Mutating a minibinder against a bacterial thioesterase domain-containing protein

The target was a thioesterase domain-containing protein from bacteria. Its binding site spanned a short stretch of helix, several strands and the loops around them, mixing nonpolar side chains with charged groups and exposed backbone.

Target sequence: MAVDFSAGSVKDACMDADNHTGPHRFSMPAWISCAPYEQLLGMEILSAEAGEAILQMPFLKILAQGAGLMHGGALVSLADTAVVMAIKSVVTPGTHFATIAMENRFLRPVKKGIVQARAHVSERKDTILKGQCEIQDEAGRTVMTFASVFKIAKDAVVRDVRFGDAPTQNEAHRQG

The starting design was a helical minibinder of 69 residues: GIEAVAFKVFQLQQGLLTPDQIRERFDEIAAIFRDLDPDDSVVRTYRRMYERLRRRFNAGLPLDTNAKP

Structure prediction before any mutation:
Amino acid sequence: MAVDFSAGSVKDACMDADNHTGPHRFSMPAWISCAPYEQLLGMEILSAEAGEAILQMPFLKILAQGAGLMHGGALVSLADTAVVMAIKSVVTPGTHFATIAMENRFLRPVKKGIVQARAHVSERKDTILKGQCEIQDEAGRTVMTFASVFKIAKDAVVRDVRFGDAPTQNEAHRQG
Amino acid sequence: GIEAVAFKVFQLQQGLLTPDQIRERFDEIAAIFRDLDPDDSVVRTYRRMYERLRRRFNAGLPLDTNAKP
Repeated sequence: MAVDFSAGSVKDACMDADNHTGPHRFSMPAWISCAPYEQLLGMEILSAEAGEAILQMPFLKILAQGAGLMHGGALVSLADTAVVMAIKSVVTPGTHFATIAMENRFLRPVKKGIVQARAHVSERKDTILKGQCEIQDEAGRTVMTFASVFKIAKDAVVRDVRFGDAPTQNEAHRQG
Repeated sequence: GIEAVAFKVFQLQQGLLTPDQIRERFDEIAAIFRDLDPDDSVVRTYRRMYERLRRRFNAGLPLDTNAKP
């Protein structure tokens, strides 16, 4: 196929849009939905509302690490995605936010079946949001714990919801 | 087996297939499911995804969505 040299800068930019290593352009069908990476891993959003999200991911063979267990990176991807969906459930659609830190602890291997991630927004302070997630296997055992920190736009609106396992500052008067 | 279903579901979700190609993928997935354990948790997950995509296609809706309300 011949390259079209008849157009100036606009057509040349469009020809560069076929770059196989990026940048990639695509649109998401909804604010809370799976991106191509999450679709490839088989993630499913079971719920995402009120600062909480539940996702699941089947152990497809392509997620296996070299000893045949679910890859730790796949588990991290699931937990990160789950916290992001929880955050998306409490910010205005289109709000820009970025992950600045994440940490996790691997507790048990995953050998088969489906894992489920349960995430929630645990704290908001100024432009910082924090989230937590636990991933469980089909037996209900926790296989990984996860926490992450995000920065949001200064004027972002976050809906008033209860956060995590700890009392919020608005509930401090009930505990002494 | 189920890996082939997962790949075909992924292809359907990319929004790049013609209607004839979509119908072909549906037929291929259905054939594979006949040989899979319907009670297996992974198989049930992909059957649910497949059925959602079929309903959307029959309703004339795009297949490249996993949106939550």

At the start, binder helix 1 lay against target Q39, L40, L60 and K61. Helix 3 met target E44, P58, L60, G113 and E138, and the C-terminal loop reached target residues including P29, I32 and L46. All structures and effects on binding were computed by a predictive model, and none was measured. Each mutant was made from the running best, initially the starting design, and compared with it. Mutations always refer to the binder.

K68P, in the C-terminal loop, left predicted binding about the same. The lysine had hydrogen-bonded to the backbone of target I32 and L46 and rested against S47. Proline, which has no backbone NH to donate, instead made nonpolar contact with target I32 and I45. Either this offset the lost bonds or they had contributed little. The mutation was not kept.

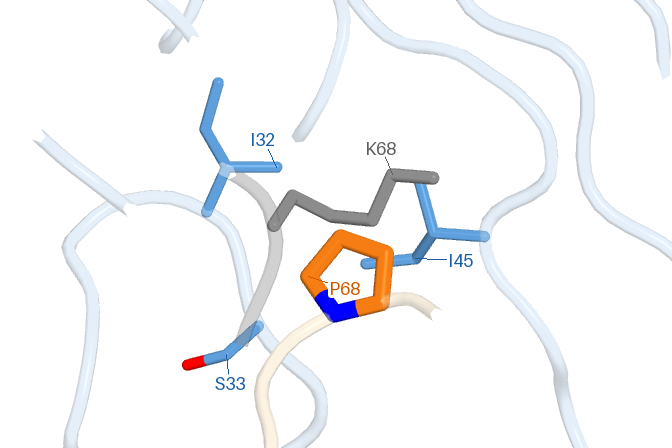
K68P near target I32 and I45, with the old binder laid onto the new pose, the old side chain gray, the new one orange and target residues blue. In every panel, a dashed line is a polar contact in that particular model; the text follows the consensus of the predictions, so the two can differ.

R48V, on helix 3, scored about level with the starting design. The arginine had formed a salt bridge with target E44, whereas valine found no lasting partner. The binder shifted, and its V42 gained contact with target I114. The bridge seemed dispensable, as exposed ion pairs often are because water competes for both charges. The starting design stayed.

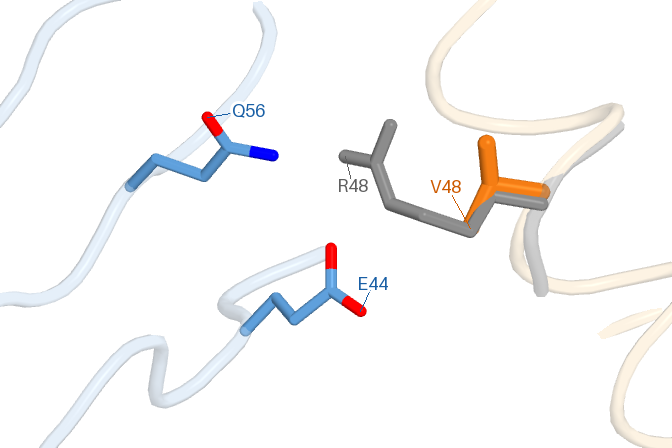
R48V beside target E44 and Q56.

T45Y, also on helix 3, was predicted to bind far better. The threonine had only grazed target E44, Q56 and I114. Tyrosine packed against target Q56, P58 and I114 and hydrogen-bonded to the backbone of G42, E44 and Q56. Binder V42 also reached target I114, while binder R48 lost its salt bridge. The ring probably filled space that threonine had left empty, delivering its hydroxyl to backbone groups beyond the shorter residue's reach. This mutant became the running best.

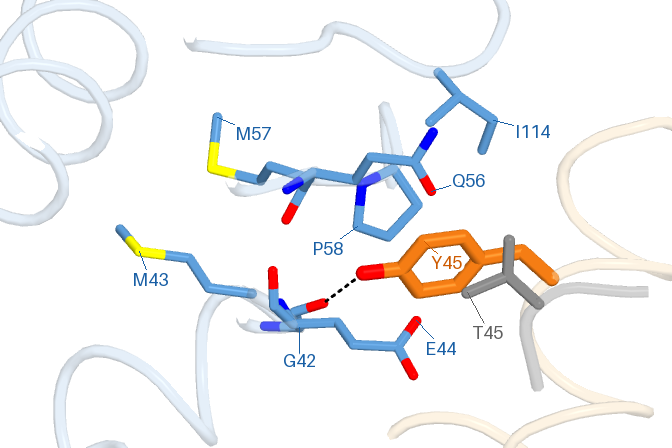
T45Y among target G42, E44, Q56, P58 and I114.

The mutant combining S41N and Y46R on helix 3 with D64M in the loop scored far below the running best. Binder S41 had hydrogen-bonded to target E138, binder Y46 had covered target P58 and L60, and binder D64 had brushed target P29. The mutant could not be placed reliably, so its contacts were unknown. Putting a charge against the nonpolar P58 and L60 patch was a plausible cause, but the three effects could not be separated. None was kept.

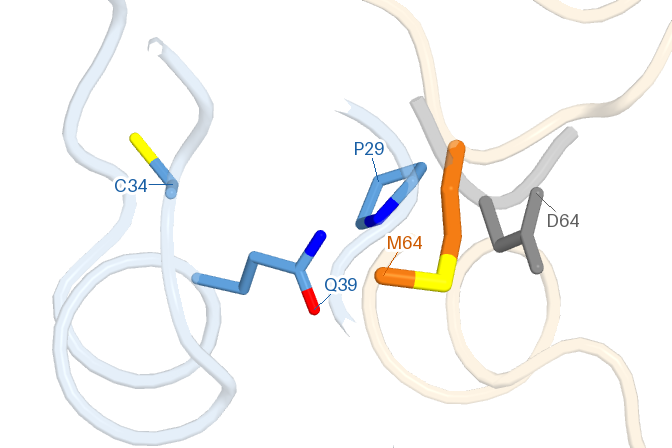
D64M near target P29, C34 and Q39, with the mutant laid onto the earlier design's pose.

F10W on helix 1, with Y46W and R52S on helix 3, greatly reduced predicted binding. Binder F10 had packed against target P36, Q39 and L40; tryptophan kept the latter two contacts and hydrogen-bonded to the P36 backbone. Binder W46 still covered target P58 and L60 and added G42. Serine lost the arginine's faint contact with target E44. Binder R48 regained its salt bridge, and binder V42 left target I114. These contacts did not explain so large a drop, though the bulkier rings may have fitted poorly. The mutant was dropped.

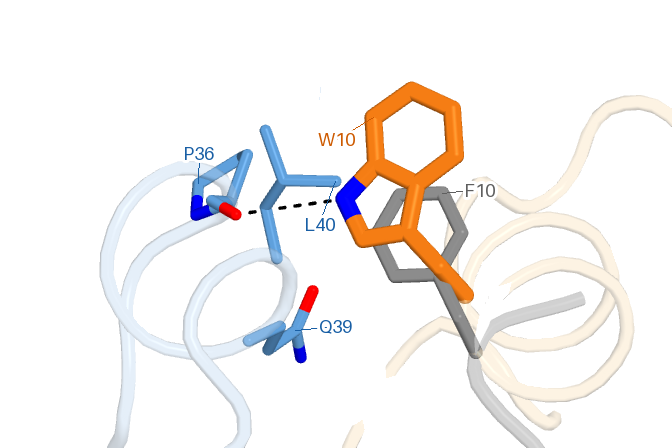
F10W beside target P36, Q39 and L40.

With A67S in the loop, predicted binding was essentially unchanged. Alanine had skimmed target A30, and serine just as lightly met target I32 and I45. The added hydroxyl apparently found nothing useful to bond with, and alanine was retained.

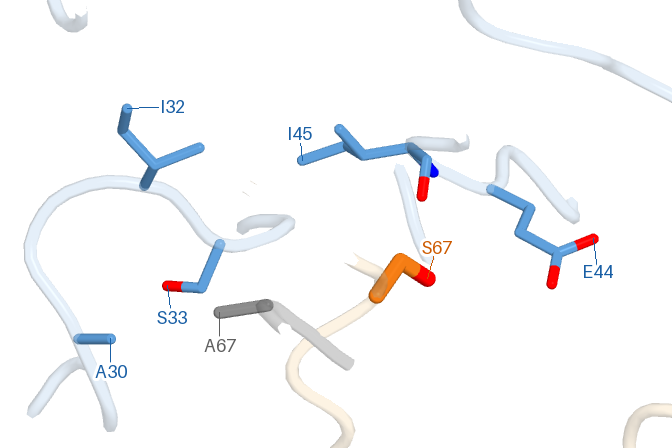
A67S near target A30, I32 and I45.

Q14D, on helix 1, underperformed in silico. Glutamine had hydrogen-bonded to target Q39, which aspartate scarcely reached. Binder V42 also lost target I114, while the R48 salt bridge returned. Aspartate is one carbon shorter and its charged side chain cannot donate a hydrogen bond, so glutamine's reach and amide probably both suited this spot. Binder Q14 stayed.

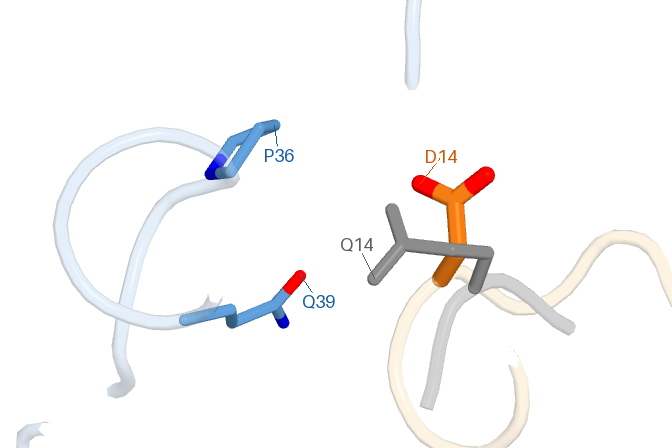
Q14D beside target P36 and Q39.

R52Q, on helix 3, made no real difference to predicted binding. Both side chains had only marginal contact with target E44. Elsewhere, binder R48 paired with target E44 and binder K68 met target A48. A positive charge at binder position 52 appeared unnecessary in this design, and the running best stood.

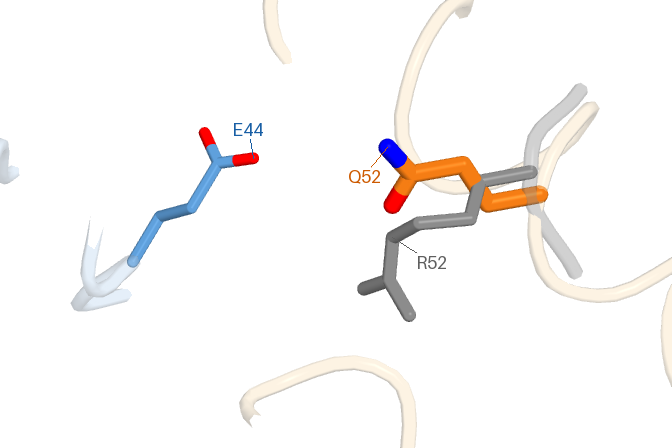
R52Q beside target E44.

Together, Y46E and R48A on helix 3 and N66A in the loop were predicted to bind worse. Glutamate kept little of the tyrosine's packing against target P58 and L60. The alanines gave up only light contacts, with target Q56 for position 48 and target S33 and C34 for position 66, and binder V42 lost target I114. Trading an aromatic ring for a carboxylate on a nonpolar surface was the likeliest cost, although no mutant isolated it. All three were discarded.

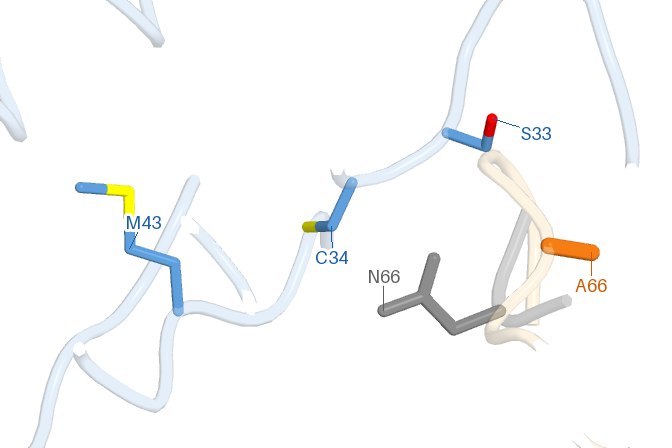
N66A near target S33, C34 and M43.

A mutant carrying Q14A, R52G and N66S underperformed in silico by a wide margin. Alanine could not make the hydrogen bond to target Q39, glycine lost a weak contact with target E44, and serine lay loosely by target S27 instead of S33 and C34. The binder shifted, restoring its R48 salt bridge and separating its V42 from target I114. The missing hydrogen bond echoed Q14D, and glycine may also have loosened helix 3. The running best was retained.

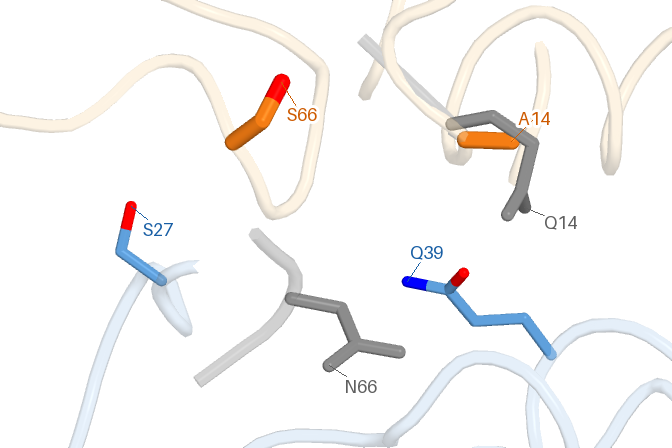
N66S and Q14A with target S27 and Q39, the old binder laid onto the new pose.

V42L, Y45M and Y46R, all on helix 3, sharply reduced predicted binding. The original residues had surrounded target P58 and between them contacted target L60, G113 and I114. No trustworthy pose emerged for the mutant. Methionine lacks tyrosine's hydroxyl, and Y46R had appeared in the earlier mutant that could not be placed, so both were suspects, but the larger leucine could not be cleared either. None was carried forward.

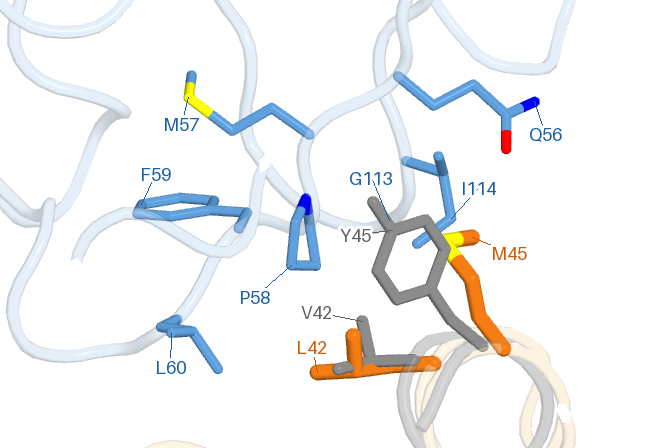
Y45M and V42L near target Q56, P58, G113 and I114, with the mutant laid onto the earlier design's pose.

E3D on helix 1, M49K on helix 3 and K68R in the loop together scored above the running best. Binder E3 had simply rested on target K61, whereas aspartate packed against target L60 and K61 and hydrogen-bonded to the backbone of K61 and I62. Binder M49 and K68 had no stable contacts in the running best; the new lysine grazed target G42, M43 and E44, and the arginine grazed target A30, I32 and I45. Binder Y45 lost its bond to the target Q56 backbone. A short carboxylate is well suited to accepting bonds from a loop's NH groups, which may explain the gain, but credit belonged to the set. All three joined T45Y in the new running best.

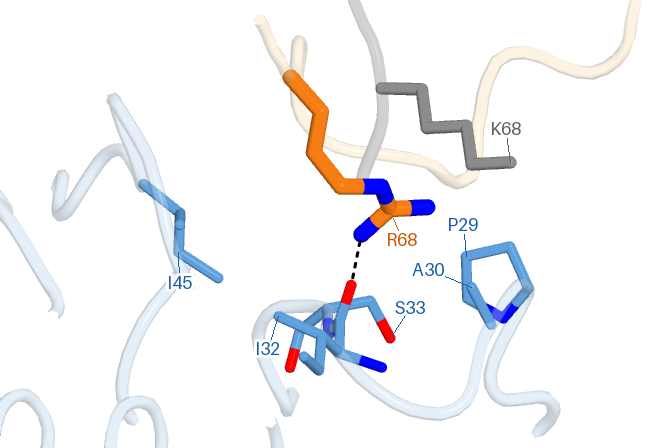
K68R near target A30, I32 and I45.

Y45W and K49R on helix 3, with A67M in the loop, scored below this design. Tryptophan packed against target E44, P58 and I114 and hydrogen-bonded to Q56, but lacked tyrosine's bonds to the G42 and E44 backbone. The new arginine bonded to the target G42 backbone, methionine settled on target I45, which alanine had only brushed, and binder R68 met target L46. These additions may have failed to repay the loss of the tyrosine hydroxyl. The mutant was set aside.

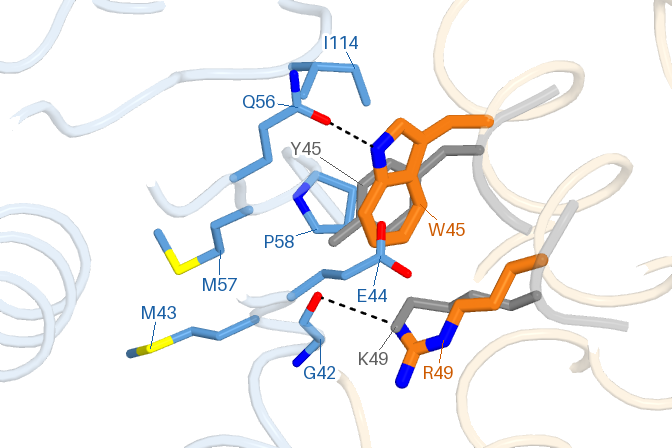
Y45W and K49R among target G42, E44, Q56, P58 and I114.

Y45H alone reduced predicted binding. Histidine kept the bond to the target G42 backbone and the packing against P58 and I114, and it bonded to and packed against target Q56, but it lost the E44 backbone bond. Binder R48 paired with target E44, binder K49 bonded to the target M43 backbone, and binder V42 lost target I114. The smaller, more polar ring probably filled the space less well, despite the added polar contacts. Tyrosine stayed.

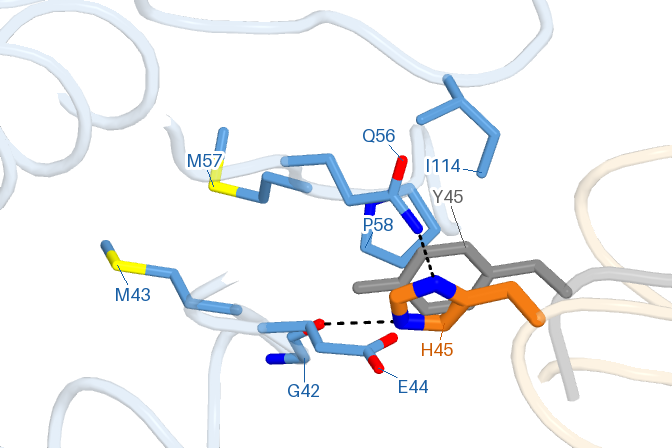
Y45H among target G42, E44, Q56, P58 and I114.

F10Y on helix 1, with A67G and P69I in the loop, performed on a par with the running best in silico. Tyrosine held target Q39 and L40 but no longer P36. Glycine, like alanine, made only glancing contacts, and isoleucine took over proline's packing against target L46. Binder Y45 lost its bond to the target E44 backbone, suggesting that this bond alone did not account for tyrosine's advantage there. The mutations were not adopted.

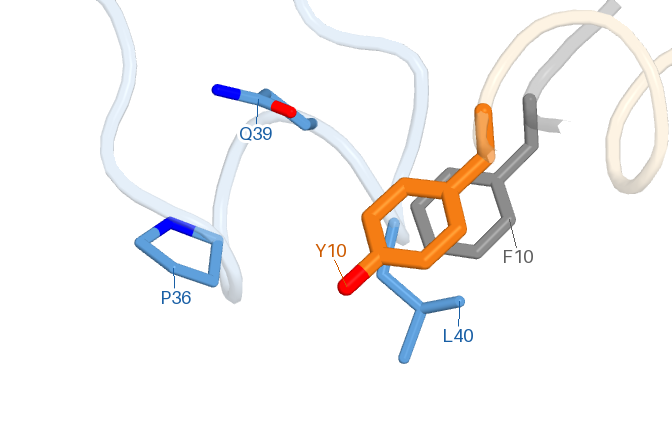
F10Y beside target P36, Q39 and L40.

D3L on helix 1, with T65Y and R68E in the loop, was predicted to bind worse. Leucine packed against target I62 but could not reproduce aspartate's bonds to the K61 and I62 backbone. Tyrosine sat on target P29 as threonine had, and glutamate lost the arginine's light contacts. Binder F7 gained target I62, and binder Y45 regained its bond to the target Q56 backbone. The result fitted a role for aspartate's hydrogen bonds, though position 68 had again changed alongside it. The mutant was not kept.

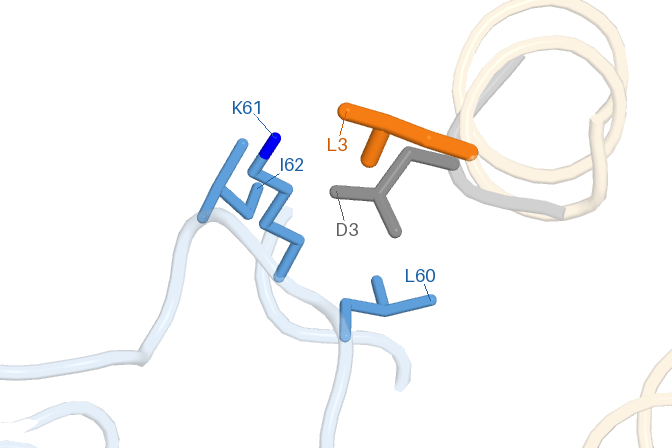
D3L beside target L60, K61 and I62.

The best design overall carried E3D, T45Y, M49K and K68R. It scored far above the start, and its interface was predicted with confidence.

Final sequence: GIDAVAFKVFQLQQGLLTPDQIRERFDEIAAIFRDLDPDDSVVRYYRRKYERLRRRFNAGLPLDTNARP

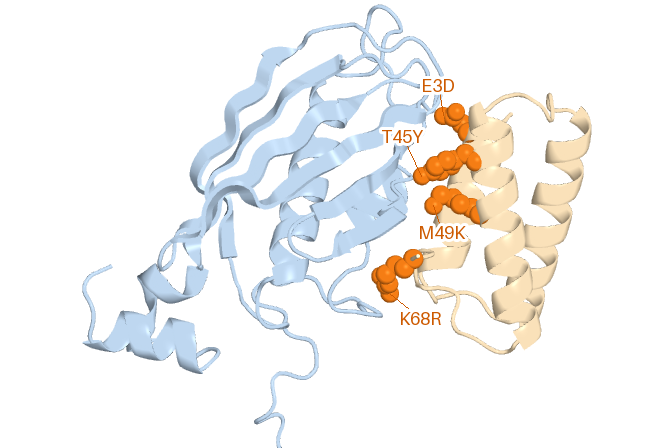
The whole final complex, with the target pale blue, the binder pale orange and side chains that differ from the start as orange spheres.

For this target, the predictions favored above all a tyrosine at binder position 45, packing against target P58 and I114 while bonding to the backbone around G42 and E44. Threonine and histidine scored below it, as did combinations containing tryptophan or methionine. Beside it, the favored design used binder V42 and Y46 to cover the nonpolar surface around target P58, and binder S41 to bond to target E138, although these were only mutated in groups. On helix 1, the predictions favored glutamine at position 14 to reach target Q39, phenylalanine or tyrosine at 10 against target Q39 and L40, and probably aspartate at 3 for the target K61 and I62 backbone.

The predictions argued against shortening binder Q14 and, less certainly, against a charge at position 46 or tryptophans at both 10 and 46. Salt bridges to target E44 appeared optional, and the binder's C-terminal loop tolerated several substitutions. Predicted binding was best with closely fitting side chains over the nonpolar patch and polar groups placed to reach the target's exposed backbone.